Client: The target is methionyl-tRNA synthetase from Gammaproteobacteria, and the binder is an antibody Fv.

Target sequence: MDSAFLTVGYDDFARLDLRIGTIIEVKPHPRSTRHYIVQIEVGEQPLQTVTALAPYYAADALLHQQVVVLCNLKPSLVAGVQSQCMLLCAETQDGEESVLLTPQRTIASGVRIV

Starting Fv: VH: EVQLVQSGAEVKKPGASVKVSCKASGYTFTDYYMHWVRQAPGQGLEWIGYINLKDGKTTYRRKFQGRVTMTADTSTSTVYMELSSLRSEDTAVYYCARTLPKTQSLAYWGQGTLVTVSS VL: DVQVTQSPSSLSASVGDRVTITCRSSQSIDEDDQYNDVSWYLHKPGKAPQLLIYEVSKRFSGVPDRFSGSGSGTDFTLTISSLQPEDFATYYCQQEDFGINTFGQGTKVEIK

Computed backbone of the complex, before any changes:
Amino acid sequence: MDSAFLTVGYDDFARLDLRIGTIIEVKPHPRSTRHYIVQIEVGEQPLQTVTALAPYYAADALLHQQVVVLCNLKPSLVAGVQSQCMLLCAETQDGEESVLLTPQRTIASGVRIV
Amino acid sequence: EVQLVQSGAEVKKPGASVKVSCKASGYTFTDYYMHWVRQAPGQGLEWIGYINLKDGKTTYRRKFQGRVTMTADTSTSTVYMELSSLRSEDTAVYYCARTLPKTQSLAYWGQGTLVTVSS
Amino acid sequence: DVQVTQSPSSLSASVGDRVTITCRSSQSIDEDDQYNDVSWYLHKPGKAPQLLIYEVSKRFSGVPDRFSGSGSGTDFTLTISSLQPEDFATYYCQQEDFGINTFGQGTKVEIK
């Protein structure tokens, strides 16, 4: 094997607050044709993310989908709009595909991923 | 396979116009922007502008505004760039280039078209 | 329009050397803003340019892992960790801002 996985401890994983969320609103970003501004139900209050999924998904295909959310990501700006979390995707190296991770079956929003 | 094939070399007089074509294949033509970039002899790359093939809207560098027109024919998957009022400093190799889906990064390039402007 | 300045304009290096090229934008991208549409290209005479790096640090498909990109704000860097004979070329950065794209003036890498 020409590569090896770098190892992490379980405590490293446990610091990530990964949850199932449900997309409840999808709007185009005012300054970027590549980004949506997305509201995600993950518990008591929704979180907002700004995600570069517009080239890959129509907005109505995202609406109401369950997704994997990293909830405790440090908030940042994406072209001037605050993003509070991150949606997990698998992406090809040539950038031609970006595929959202979703639970295999419906489950309650806000449940923790272990 | 993504391919961008450009029209052949052109020789023009000052004051004339040139129209360079770029035929695309191997992907859904209207899903991507098409850019035009040139390189004059001994010079670096110079961005000219792009056309959004979904809606036909164009954006040009200010220097070229008023002299450049980009158009497309979706039935032939071909983009055109026309540059008018040619001067000797417009002598360059002109490239078309297609973006990645999520960026304006230019992943696929045509072979280039030499345009020579001489009196 | 945004101005983009590369440094150095040219350099000479030997096979195996580490090479660093910088790209500075006249317009600052907010350090906390993650909208970064900065790309790097390799260009050889007689050939079309080739995309190396997109979105500051993402290596395009087929690009060897000796190429890496980094940076934020106004300053961005392309690094070639171990220069190979085929890396003799001119390198360009490109920045996109509000639809306007700007190339740096280029950095010619010559092999001693």
């Amino acid at each position: 094997m020409d590569s090896a996985f770098l190892t992490v401890g379980y405590d490293d994983f446990a610091r990530l607050d990964l949850r199932i969320g449900t997309i409840i609103e999808v709007k185009p970003h005012p300054r970027s044709t590549r980004h949506y501004i997305v509201q995600i139900e993950v518990g008591e209050q929704p979180l907002q993310t700004v995600t570069a999924l517009a080239p890959y998904y129509a907005a109505d295909a995202l609406l109401h989908q369950q997704v994997v959310v990293l909830c405790n990501l440090k908030p940042s700006l994406v072209a001037g709009v605050q993003s509070q979390c991150m949606l997990l995707c698998a992406e090809t190296q040539d950038g031609e595909e970006s595929v959202l991770l979703t639970p295999q079956r419906t489950i309650a929003s806000g449940v923790r991923i272990v | 396979e993504v391919q961008l094939v450009q029209s052949g070399a052109e020789v023009k007089k000052p004051g004339a116009s040139v129209k360079v074509s770029c035929k695309a294949s191997g992907y859904t033509f209207t899903d991507y922007y098409m850019h035009w970039v040139r390189q004059a002899p001994g010079q670096g790359l110079e961005w000219i502008g792009y056309i959004n093939l979904k809606d036909g809207k164009t954006t040009y560098r200010r220097k070229f505004q008023g002299r450049v027109t980009m158009t497309a024919d979706t039935s032939t998957s071909t983009v055109y760039m026309e540059l008018s009022s040619l001067r000797s400093e417009d002598t360059a190799v002109y490239y078309c280039a297609r973006t990645l889906p999520k960026t304006q990064s230019l992943a696929y390039w045509g072979q280039g078209t030499l345009v020579t402007v001489s009196s | 329009d945004v101005q983009v300045t590369q440094s150095p304009s040219s350099l000479s290096a030997s096979v195996g050397d580490r090479v660093t090229i910088t790209c500075r934008s006249s317009q600052s991208i907010d350090e906390d803003d993650q909208y970064n549409d900065v790309s790097w290209y390799l260009h050889k005479p007689g050939k079309a340019p080739q995309l190396l790096i997109y979105e500051v640090s993402k290596r395009f498909s087929g690009v060897p892992d000796r190429f890496s990109g980094s940076g934020s704000g106004t300053d961005f860097t392309l690094t070639i960790s171990s220069l190979q004979p085929e890396d003799f070329a001119t390198y360009y950065c490109q920045q996109e801002d509000f639809g306007i794209n700007t190339f740096g003036q280029g950095t010619k890498v010559e092999i001693k």

What is the site like?

Consultant: It is mostly loops, including an acidic stretch from target E91 to E96, a basic spot at target R34, and nonpolar surface at target Y56 and L77 to A79. Numbering is sequential along each chain, with HC for heavy and LC for light. Every binding outcome here is computed from a predicted structure, not measured.

Client: What does LC D37L, in CDR-L1, do?

Consultant: Computed binding stays about the same. The aspartate forms a salt bridge with target R34, while leucine has no lasting contact, so the bridge appears dispensable.

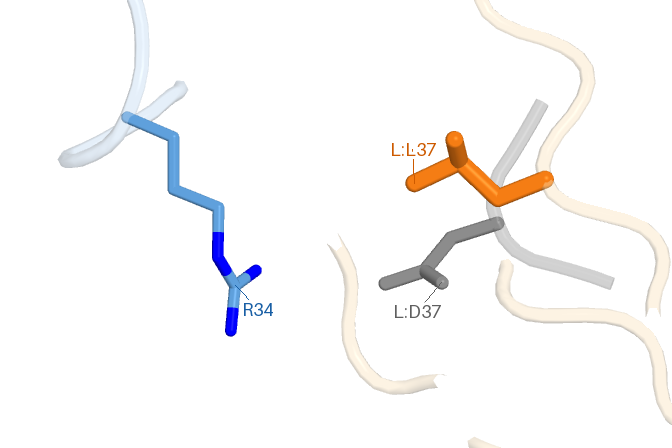
LC D37L near target R34, with the old side chain gray, the new one orange and the target's residues blue. Here and below, any dashes link polar atoms that lie close in one sampled model; the description keeps to bonds found in a majority of the models.

Client: And a small polar residue there, LC D37S?

Consultant: The predicted effect is neutral. Serine also gives up the bridge to target R34. Elsewhere, HC P101 meets target P55 and LC S61 meets target Q93, with no net benefit.

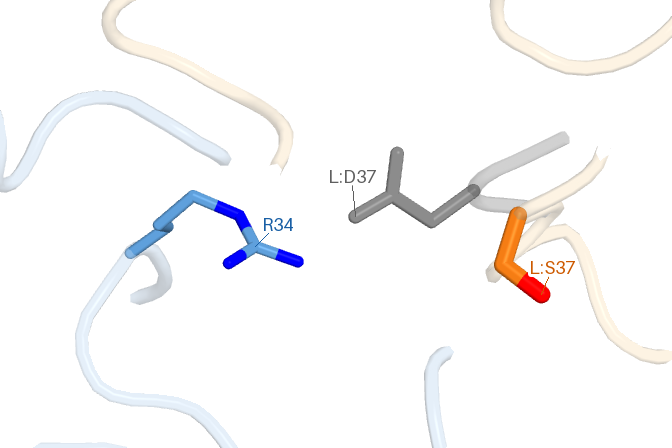
LC D37S beside target R34.

Client: What about LC D37N?

Consultant: Again, no real change is predicted. Asparagine keeps the shape but loses the charge and the bridge, while a few other contacts shift. The position seems tolerant, and the parent sequence keeps its aspartate.

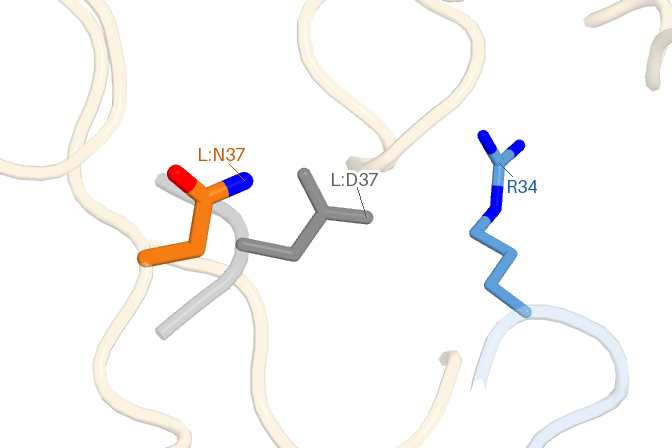
LC D37N with target R34.

Client: How does HC Y108R, in CDR-H3, fare?

Consultant: This mutant is expected to bind about as well as the parent sequence. Tyrosine only grazes target E96, and arginine, despite its complementary charge, finds no stable partner.

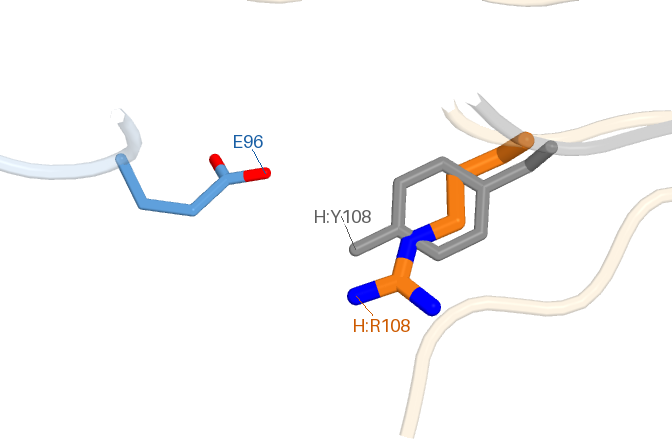
HC Y108R near target E96.

Client: What happens with LC K58R, in CDR-L2?

Consultant: It is a predicted gain, and the mutant becomes the parent sequence. Both residues form a salt bridge with target E91, but arginine's broad guanidinium group may meet the carboxylate at a better angle. HC Y32 also gains packing against target E96.

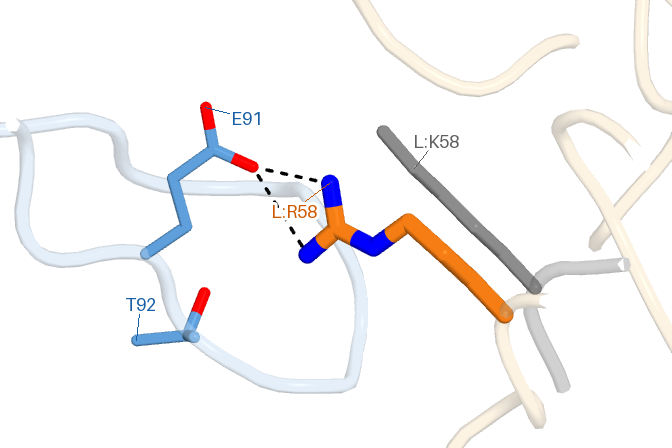
LC K58R with target E91 and T92.

Client: And HC L100T, in CDR-H3?

Consultant: Computed binding goes up, so this substitution is carried forward too. Leucine brushes target D94 and E96, and threonine brushes only the former. Meanwhile LC R58 settles against target E91 and hydrogen-bonds to the backbone of target T92. A smaller, polar residue may let the acidic loop sit more snugly.

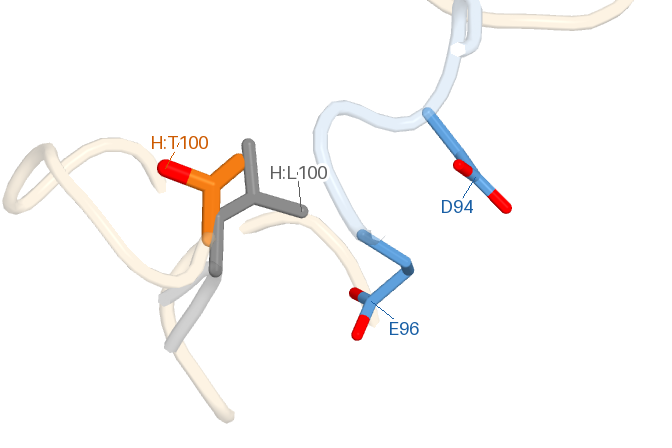
HC L100T beside target D94 and E96.

Client: What about the framework substitution LC Y54L?

Consultant: Predicted binding holds level, and tyrosine stays. Leucine cannot make its hydrogen bond to the backbone of target Q93, but the LC R59 backbone picks up a bond to that residue, which may compensate.

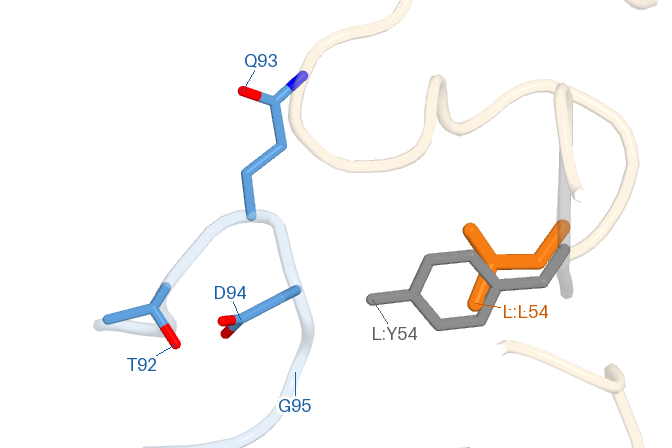
LC Y54L with target T92, Q93, D94 and G95.

Client: What does HC P101T do in CDR-H3?

Consultant: It brings a large predicted loss. Proline rests against target Y56, G95 and E96. Threonine adds a hydrogen bond to target E96 but leaves target G95. Elsewhere, LC D37 regains its bridge to target R34, and LC D32 loses a backbone bond with target L77. Proline's ring probably holds a loop shape that the new polar contacts cannot make up for.

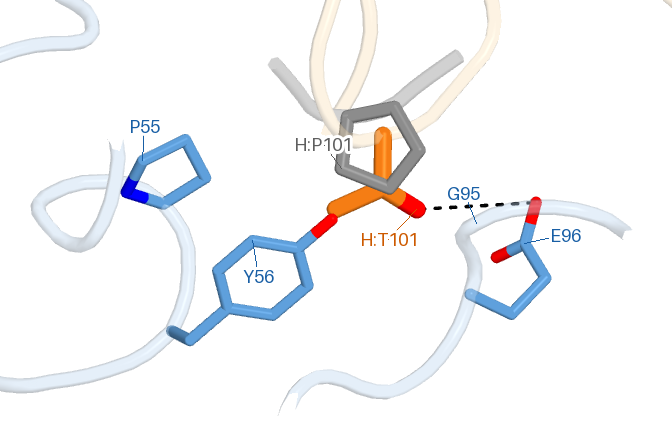
HC P101T among target P55, Y56, G95 and E96.

Client: How about HC Y108N?

Consultant: Computed binding is essentially unchanged. Tyrosine's faint contacts with target D94 and E96 disappear, as does some CDR-L1 packing against target V78 and A79. As with arginine, this suggests a peripheral position, and the substitution is not kept.

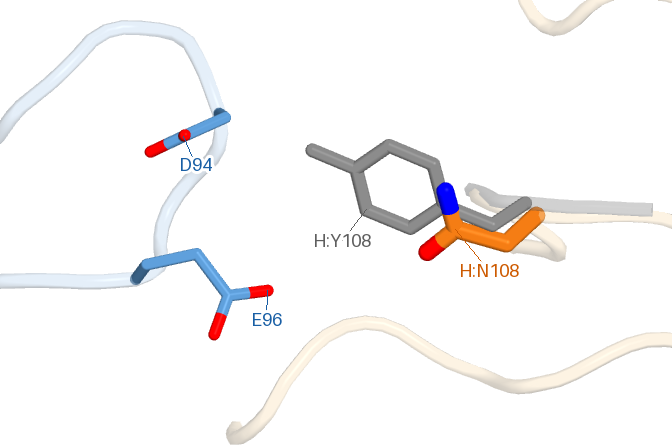
HC Y108N near target D94 and E96.

Client: And LC R58H?

Consultant: This mutant is predicted to bind far more weakly. Arginine's salt bridge and packing with target E91 vanish, along with its bond to the backbone of target T92, although HC K102 gains packing against target E91. Histidine is shorter and mostly uncharged, so it likely lacks the reach and charge that lysine and arginine share.

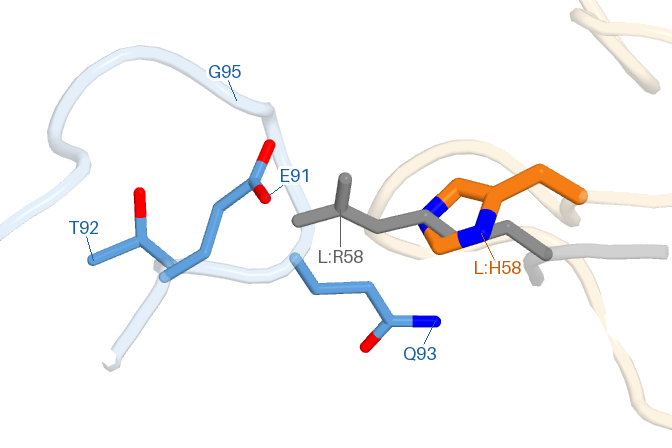
LC R58H with target E91, T92, Q93 and G95.

Client: What comes of reversing a charge in CDR-L3 with LC E96R?

Consultant: The predicted effect is negative. The glutamate pairs with target R34, whereas arginine makes no persistent contact and may be repelled by it. Unlike the acidic loop, this part of the target seems ill suited to an added positive charge.

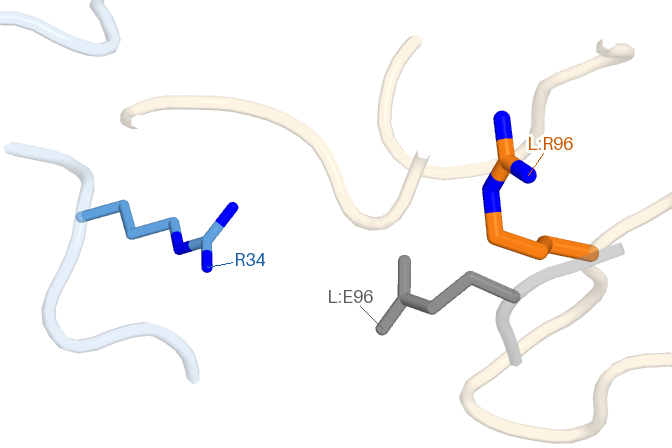
LC E96R beside target R34.

Client: What about HC R98K, in CDR-H3?

Consultant: Computed binding goes down sharply. Both residues form a salt bridge with target E96, so the contacts do not explain the drop. Arginine's length and hydrogen-bonding geometry may matter beyond its charge.

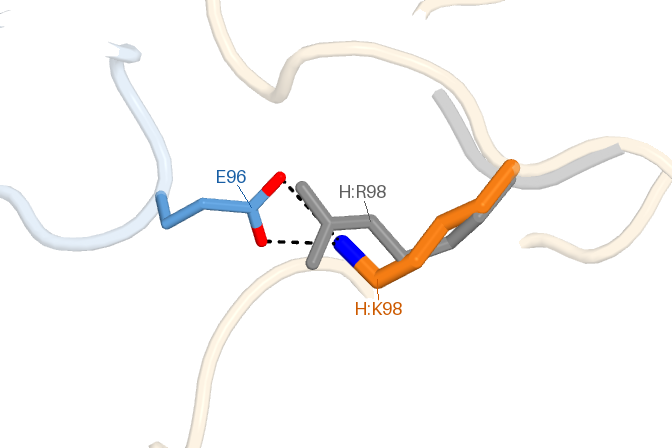
HC R98K near target E96, with the old binder laid onto the new pose.

Client: And HC T103N, in the same loop?

Consultant: It is expected to be a weaker binder. Either residue only skims target R34, leaving no clear cause at the interface. Perhaps threonine's branched side chain helps shape the loop.

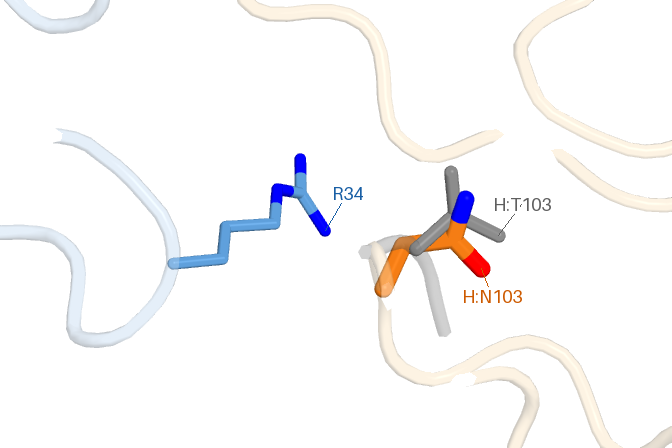
HC T103N with target R34.

Client: How does HC N52Y, in CDR-H2, fare?

Consultant: It is predicted to bind more tightly and becomes the parent sequence. Asparagine has no consistent contact, while tyrosine lies against target T33. The larger ring plausibly spans a gap and buries more surface.

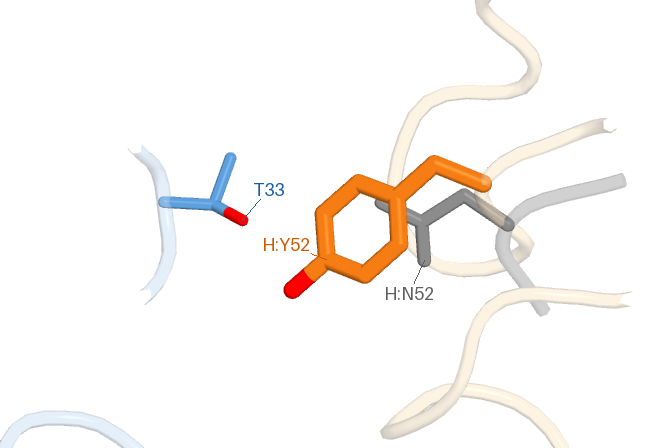
HC N52Y beside target T33.

Client: What does LC Y35N do in CDR-L1?

Consultant: There is little predicted difference, and tyrosine stays. It hydrogen-bonds to target R34 and lies against target R34, H35 and A79. Asparagine does none of this, and LC D33 also loses contacts along target V78 to G80. The contacts do not reveal why so much can go at so little cost.

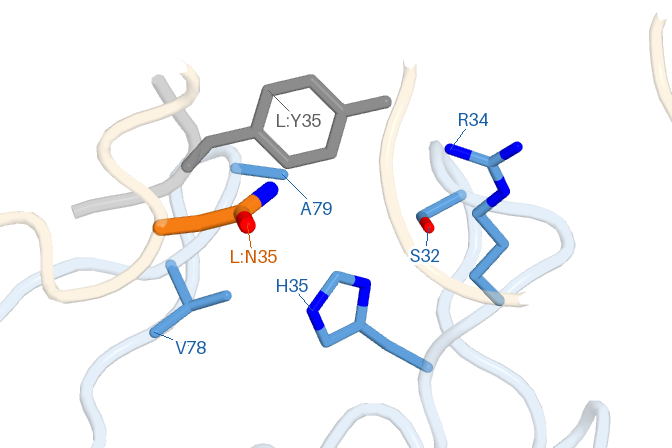
LC Y35N among target S32, R34, H35, V78 and A79.

Client: And HC P101R?

Consultant: That is a predicted loss. Arginine still touches target Y56 and E96 but, like threonine, leaves target G95. Among other shifts in both directions, HC Y52 comes away from target T33 and LC Q34 loses a hydrogen bond to target S76. Both replacements point to proline's compact, rigid ring as the useful feature.

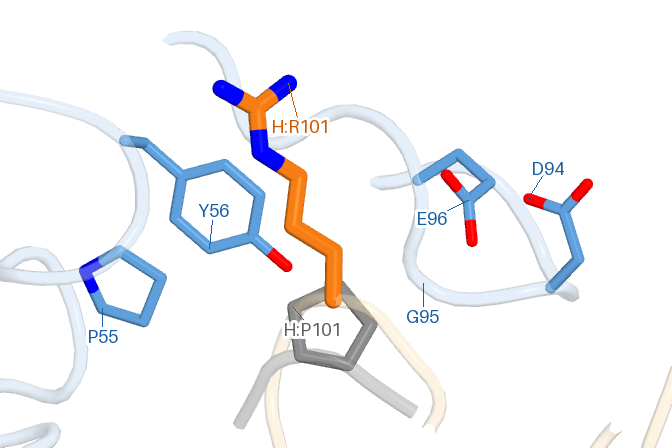
HC P101R with target P55, Y56, D94, G95 and E96.

Client: Which design ranks highest overall?

Consultant: The one combining LC K58R, HC L100T and HC N52Y. It is expected to be a far stronger binder than the starting Fv, though confidence in its modelled interface is moderate.

Final Fv: VH: EVQLVQSGAEVKKPGASVKVSCKASGYTFTDYYMHWVRQAPGQGLEWIGYIYLKDGKTTYRRKFQGRVTMTADTSTSTVYMELSSLRSEDTAVYYCARTTPKTQSLAYWGQGTLVTVSS VL: DVQVTQSPSSLSASVGDRVTITCRSSQSIDEDDQYNDVSWYLHKPGKAPQLLIYEVSRRFSGVPDRFSGSGSGTDFTLTISSLQPEDFATYYCQQEDFGINTFGQGTKVEIK

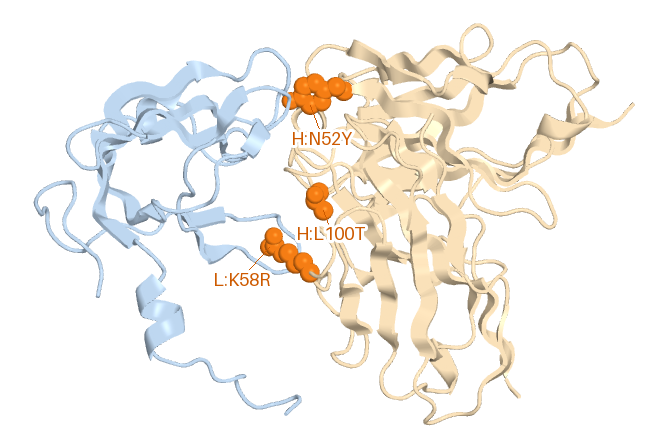
The whole final complex, with the target pale blue, the binder pale orange and side chains that differ from the start as orange spheres.

Client: So what does this target want from a binder?

Consultant: The predictions favor well-placed arginines facing the acidic stretch: LC R58 at target E91 and HC R98 at target E96. They also favor proline at HC 101 against target Y56 and G95, threonine over leucine at HC 100, threonine over asparagine at HC 103, an aromatic ring at HC 52 against target T33, and an acid at LC 96 for target R34. HC K102 also bridges to target E91, and the CDR-L1 backbone pairs with target L77, though no substitution tests these directly.

LC 35, LC 37, LC 54 and HC 108 tolerate the replacements tried, without benefit. The predictions argue against histidine at LC 58, a positive charge at LC 96, replacing HC P101, and treating lysine as equivalent to arginine at HC 98, even when the salt bridge survives.